Antibody replacements against a FecR N-terminal domain-containing protein

The target was a FecR N-terminal domain-containing protein, or possibly one domain of it, with this sequence: MHVTHQSEADALAIKAYELFMATHLEPDKEQARARLVAWVQESPLHWRAFLALDQYLAEVKQMLESERRKSARRE

The starting binder was an antibody Fv with a heavy chain (HC) and a light chain (LC), each numbered sequentially: VH: QVQLVQSGAEVKKPGSSVKVSCKASGYTLTRSIISWVRQAPGQGLEWIGGILISFELQNYNAKFQGRVTITVDKSTTTAYMELSSLRSEDTAVYFCARQGPREYRIGLDVWGQGTTVTVSS VL: DIQMTQSPSSLSASVGDRVTITCKASQSSITTSAWYQQKPGKAPKFLIYAAGNRASGVPDRFSGSGSGTDFTLTISSLQPEDFATYFCQQGNYPLITFGQGTKLEIK

The site was helical. There the target offered hydrophobic F20, V37, V40, P44, W47, F50, L51 and A58, alongside polar or charged R33, Q41, R48, D54 and Q55. All structures and binding outcomes described here were computed predictions, not measurements. Each round made replacements in the best design so far, called the reference.

In round 1, HC S54L with LC I30D/Y93S rendered the binder less potent in predicted binding. HC S54 had hydrogen-bonded to target D54, while LC I30 and Y93 had rested on target R48 and W47, respectively. Leucine cannot make that bond, but the variant could not be placed reliably, leaving the cause open.

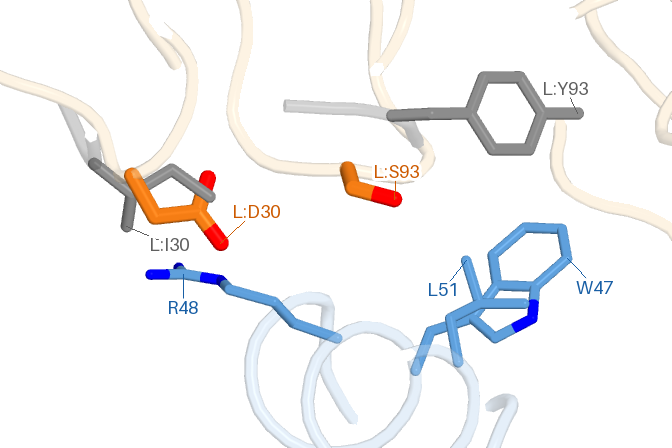
LC Y93S/I30D with target W47, R48 and L51, showing old side chains in gray, new ones in orange and target residues in blue. Each close-up shows one of several predicted models, with close polar atoms joined by dashes; the text goes by what most predictions agree on, which may be fewer bonds.

With HC F55Y/L57I in round 2, the binder was expected to bind more tightly, and it became the reference. HC Y55 kept the ring against target F20 and F50 and added a hydrogen bond to target D54, as a hydroxyl allows. HC I57 retained target V37 and W47 but left V40 and F50. Target D54 lost its contacts with HC L52 and S54 and formed a salt bridge with HC R31, which also bonded to target Q55. This rearranged polar network may explain the gain, though neither replacement was tested alone.

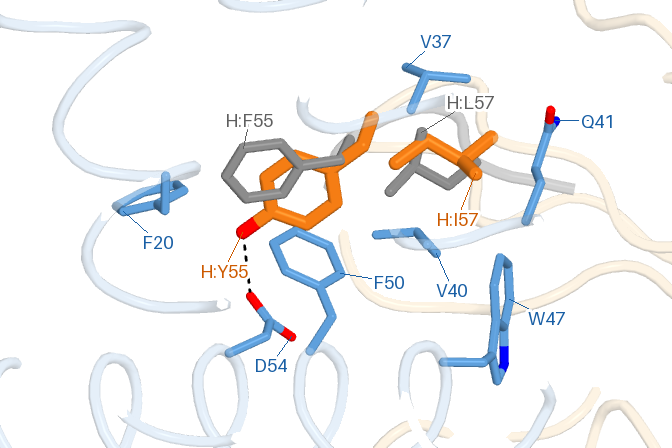
HC F55Y/L57I with target F20, V37, V40, Q41, W47, F50 and D54.

HC Y55E with LC Y93K, in round 3, was worth a look because it severely impaired predicted binding. No dependable pose emerged. Both aromatic rings had given way to charges, and glutamate probably suited neither the hydrophobic target F20 and F50 nor the acidic D54.

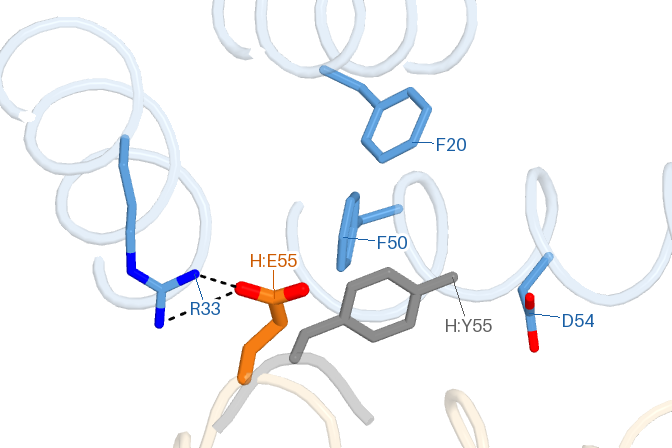
HC Y55E with target F20, R33, F50 and D54.

Given HC L52I/Q58D in round 4, the binder was predicted to bind far worse. HC L52 had nestled against target W47, F50 and L51, and HC Q58 had made a backbone hydrogen bond with target Q41. Altered branching or added charge might have disturbed these contacts, but the new arrangement was uncertain.

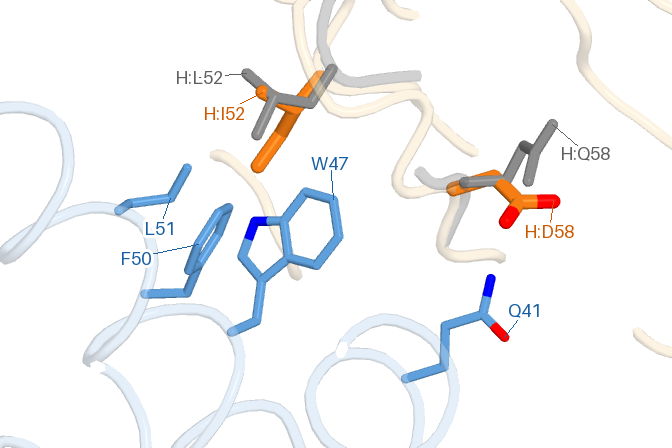
HC L52I/Q58D laid onto the earlier pose, with target Q41, W47, F50 and L51.

Taken together, HC L52I/E103D/Y104F appeared to disfavor modelled binding in round 5. HC I52 kept the same partners, HC D103 lost a marginal touch on target Q55, and HC F104 reached target R48 as well as L51. These modest shifts did not explain the decline.

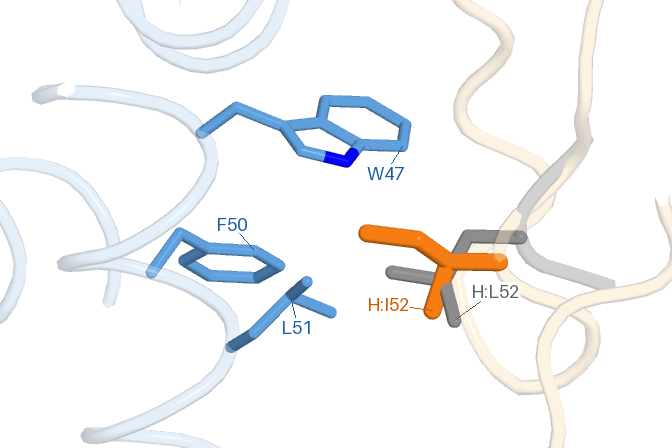
HC L52I with target W47, F50 and L51.

Versus the reference, round 6's variant, HC Y55I with LC Y93F, was predicted to be much the weaker binder. LC F93 still leaned on target W47. HC I55 kept target F50 and the backbone bond to R33 but lost F20 and D54, suggesting that a branched aliphatic group could not stand in for tyrosine's ring and hydroxyl.

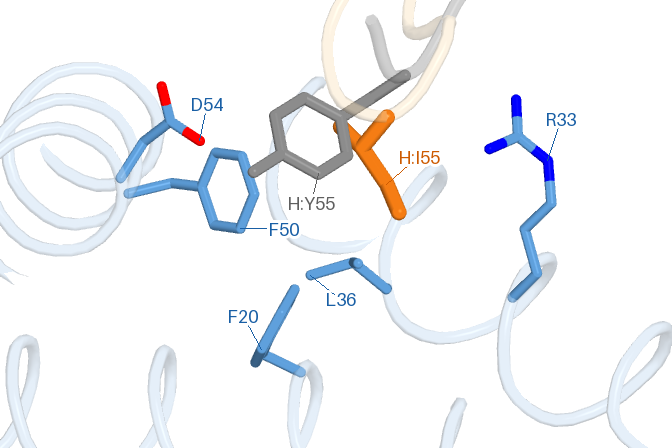
HC Y55I with target F20, R33, L36, F50 and D54.

In round 7, LC P94L rendered the binder far less potent in computed binding. The proline had sat against target W47, and the leucine variant had no trustworthy placement. Proline's rigid ring probably shaped the loop to fit the tryptophan.

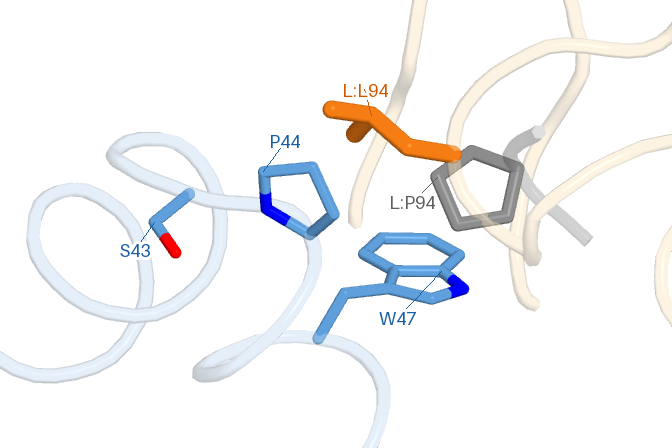
LC P94L with target S43, P44 and W47.

With HC E56N/Q58I and LC N92F in round 8, the binder was expected to bind much less tightly. HC E56 and Q58 had made backbone hydrogen bonds with target R33 and Q41, respectively, and LC N92 had grazed target R48. The complex was too uncertain to show which change mattered.

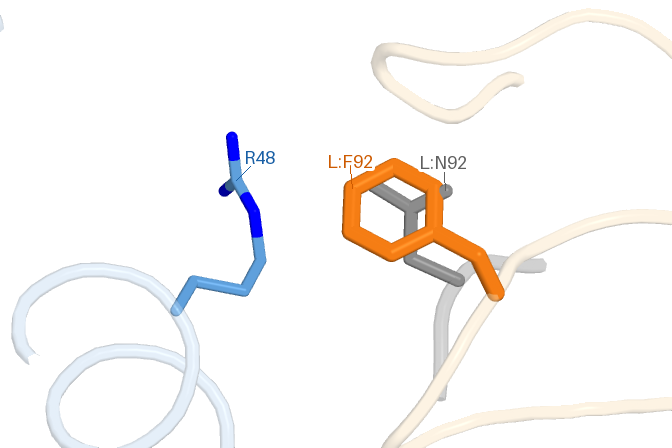
LC N92F laid onto the earlier pose, with target R48.

Round 9's HC N59F/R102F with LC N92Y merited a look because it impaired modelled binding. HC F59 added target V40 and Q41 to the existing W47 contact. HC F102 lay on target L51 and Q55, and LC Y92 on target P44, whereas their predecessors had hardly reached the target. Extra aromatic contact thus did not guarantee improvement.

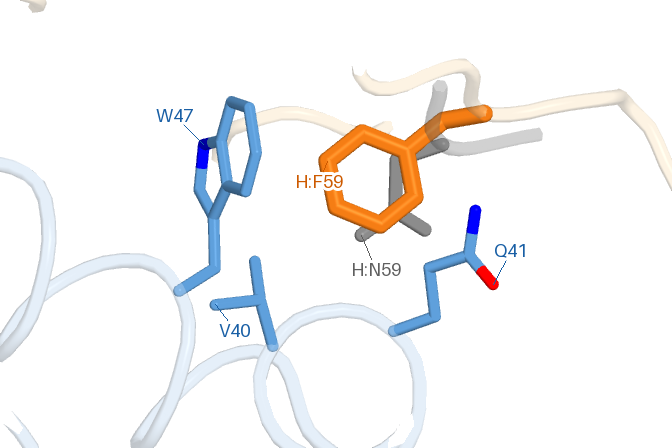
HC N59F with target V40, Q41 and W47.

Given HC R31L/I57L/Y104P in round 10, the binder was predicted to bind far worse, and its pose was unresolved. Leucine could not preserve the salt bridge from HC R31 to target D54, a plausible cost. The other replacements may have upset packing on target V37, W47 and L51.

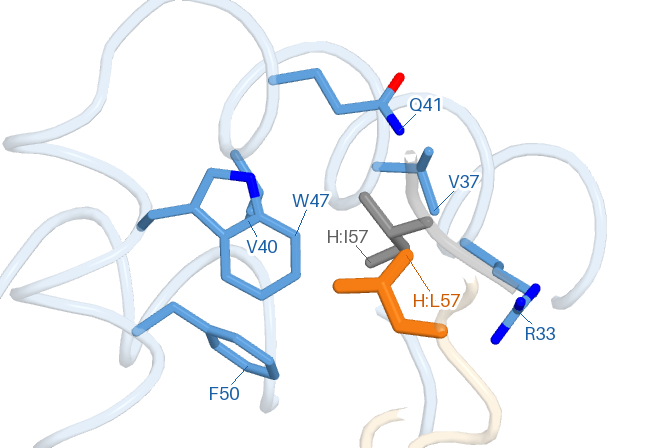
HC I57L with target R33, V37, V40, Q41, W47 and F50.

Taken on its own in round 11, HC I57V appeared to disfavor predicted binding. The smaller side chain traded target V37 and W47 for V40 and F50. HC S54 regained its bond to target D54, but HC Y55 lost its own, and HC R31 lost its bond to target Q55. Removing one carbon seemingly shifted the wider interface.

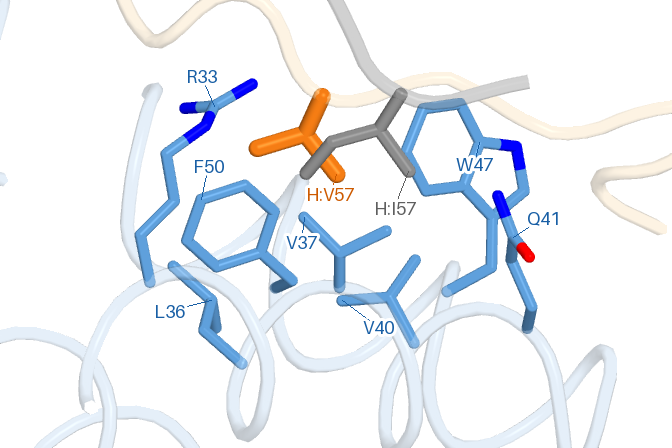
HC I57V with target R33, L36, V37, V40, Q41, W47 and F50.

Versus the reference, round 12's HC Y104E variant was computed to be the stronger binder, and it was carried forward. The tyrosine had touched target L51, whereas glutamate found no lasting partner, and LC Y93 gained contact with target R48. The benefit was perhaps indirect, with removal of the ring letting neighboring loops settle.

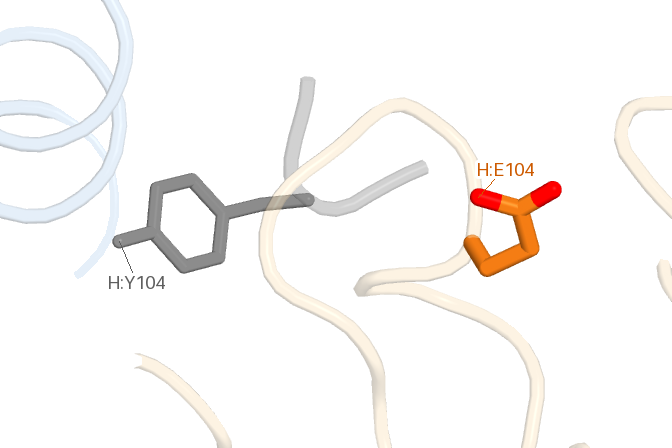
HC Y104E, with the old binder laid onto the new pose and no target residue near enough to draw.

In round 13, HC R31E rendered the binder less potent in predicted binding. The salt bridge to target D54, hydrogen bond to Q55 and packing against A58 all vanished from this position, consistent with repulsion between two acids. HC R102 took over the salt bridge, apparently without making up the loss.

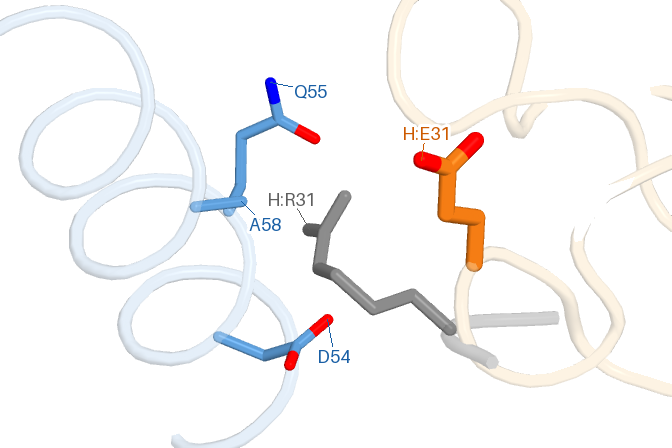
HC R31E with target D54, Q55 and A58.

With HC L52Y and LC G91V/Y93S in round 14, the binder was expected to bind less tightly. HC Y52 kept leucine's partners and added a hydrogen bond to target D54. LC S93 exchanged packing on target R48 and L51 for hydrogen bonds to W47 and R48. However, HC R31 lost target Q55 and LC L95 lost target P44, possibly because the bulkier HC Y52 displaced the binder.

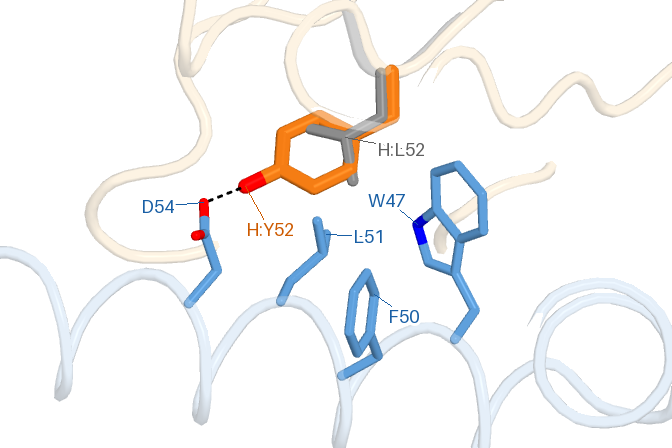
HC L52Y with target W47, F50, L51 and D54.

HC L52Y with LC Y93S, in round 15, deserved a look because it greatly impaired predicted binding. HC Y52 behaved as before, but LC S93 only brushed the target. Comparison with round 14 suggested that LC G91V had softened the loss, although it made no stable target contact.

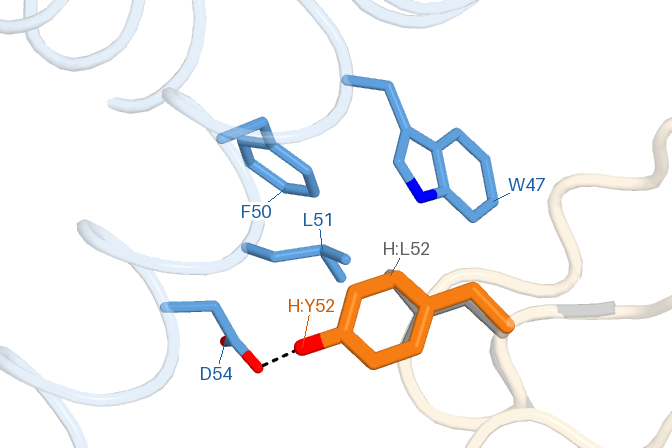
HC L52Y beside target W47, F50, L51 and D54.

Given HC Q58I with LC N92F in round 16, the binder was expected to bind far worse, with no credible pose. Round 8's decline therefore had not required HC E56N. Hydrophobic groups may have been ill suited beside target Q41, R48 or both.

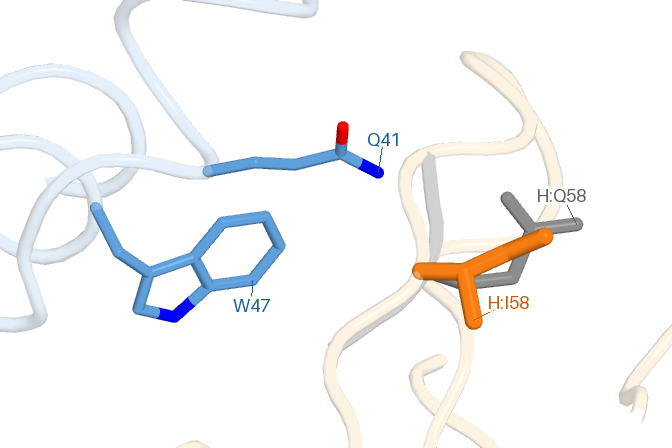
HC Q58I with target Q41 and W47.

Taken together in round 17, HC R102Y and LC T32A/Y93S appeared to favor modelled binding, and this variant became the reference. LC S93 gave up target L51 but kept packing against R48, adding a backbone hydrogen bond there and a hydrogen bond to target W47. HC Y102 lost arginine's contact with target Q55, and LC position 32 had no steady partner before or after. Serine's bonds may have helped, but LC Y93S had also appeared in losing combinations and could not take sole credit.

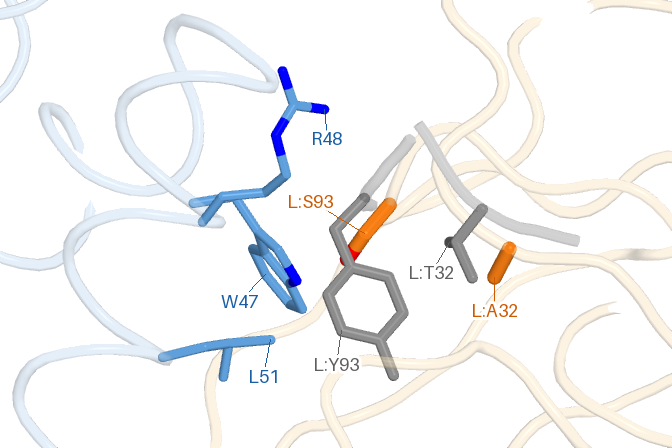
LC Y93S/T32A with target W47, R48 and L51.

Versus the reference, round 18's variant, HC E103K/I106E with LC G91V, was predicted to be about as good a binder and was not kept. None of the new side chains held a target contact, which may explain the tolerance. HC Y102 gained packing on target R48 and A52, while LC S93 lost its packing on R48.

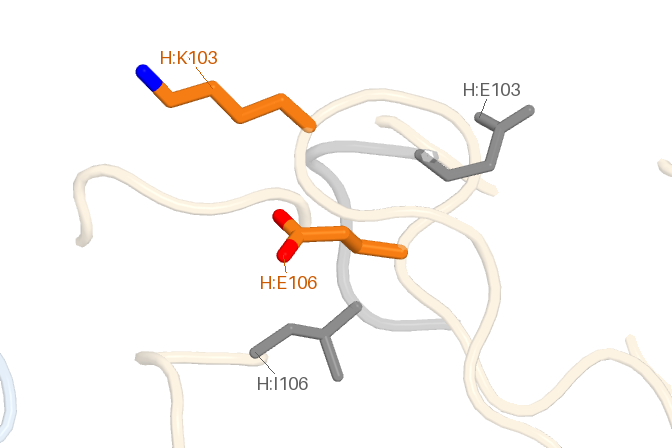
HC E103K/I106E, with the old binder laid onto the new pose and no target residue near enough to draw.

The best design came from round 17 and carried HC F55Y/L57I/R102Y/Y104E and LC T32A/Y93S. It was predicted to bind far better than the start, with moderate confidence in its interface. Its sequence was: VH: QVQLVQSGAEVKKPGSSVKVSCKASGYTLTRSIISWVRQAPGQGLEWIGGILISYEIQNYNAKFQGRVTITVDKSTTTAYMELSSLRSEDTAVYFCARQGPYEERIGLDVWGQGTTVTVSS VL: DIQMTQSPSSLSASVGDRVTITCKASQSSITASAWYQQKPGKAPKFLIYAAGNRASGVPDRFSGSGSGTDFTLTISSLQPEDFATYFCQQGNSPLITFGQGTKLEIK

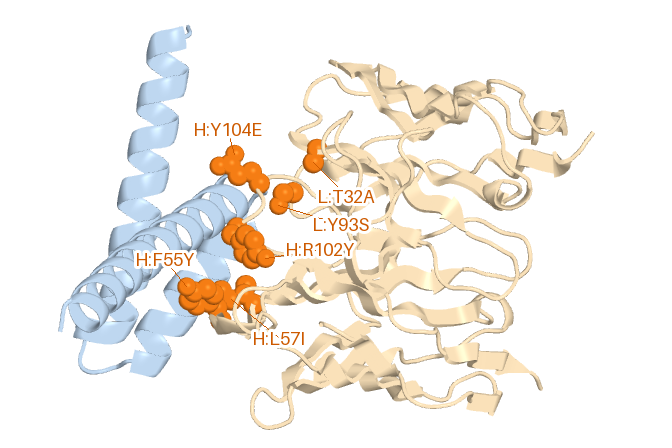
The final complex, with the target pale blue, the binder pale orange and side chains changed from the start as orange spheres.

Overall, the predictions favored a fitted hydrophobic center with polar partners around it. At the center, HC L52 covered target W47, F50 and L51, HC I57 met target V37, V40 and F50, and HC Y55 supplied a ring for target F20 and F50 plus a hydroxyl for D54. Around these, the favored design had positive HC R31 facing target D54, backbone bonds from HC E56 and Q58, and HC N59 and rigid LC P94 against target W47. Small polar LC N92 and S93 served target R48, with the serine's value apparently depending on context.

The predictions also preferred glutamate to tyrosine at HC 104. They argued against an acid at HC 31, a shorter side chain at HC 57 and leucine at LC 94. Less directly, through combined replacements, they disfavored losing the ring at HC 55, changing HC L52 or Q58, and placing an aromatic ring at LC 92.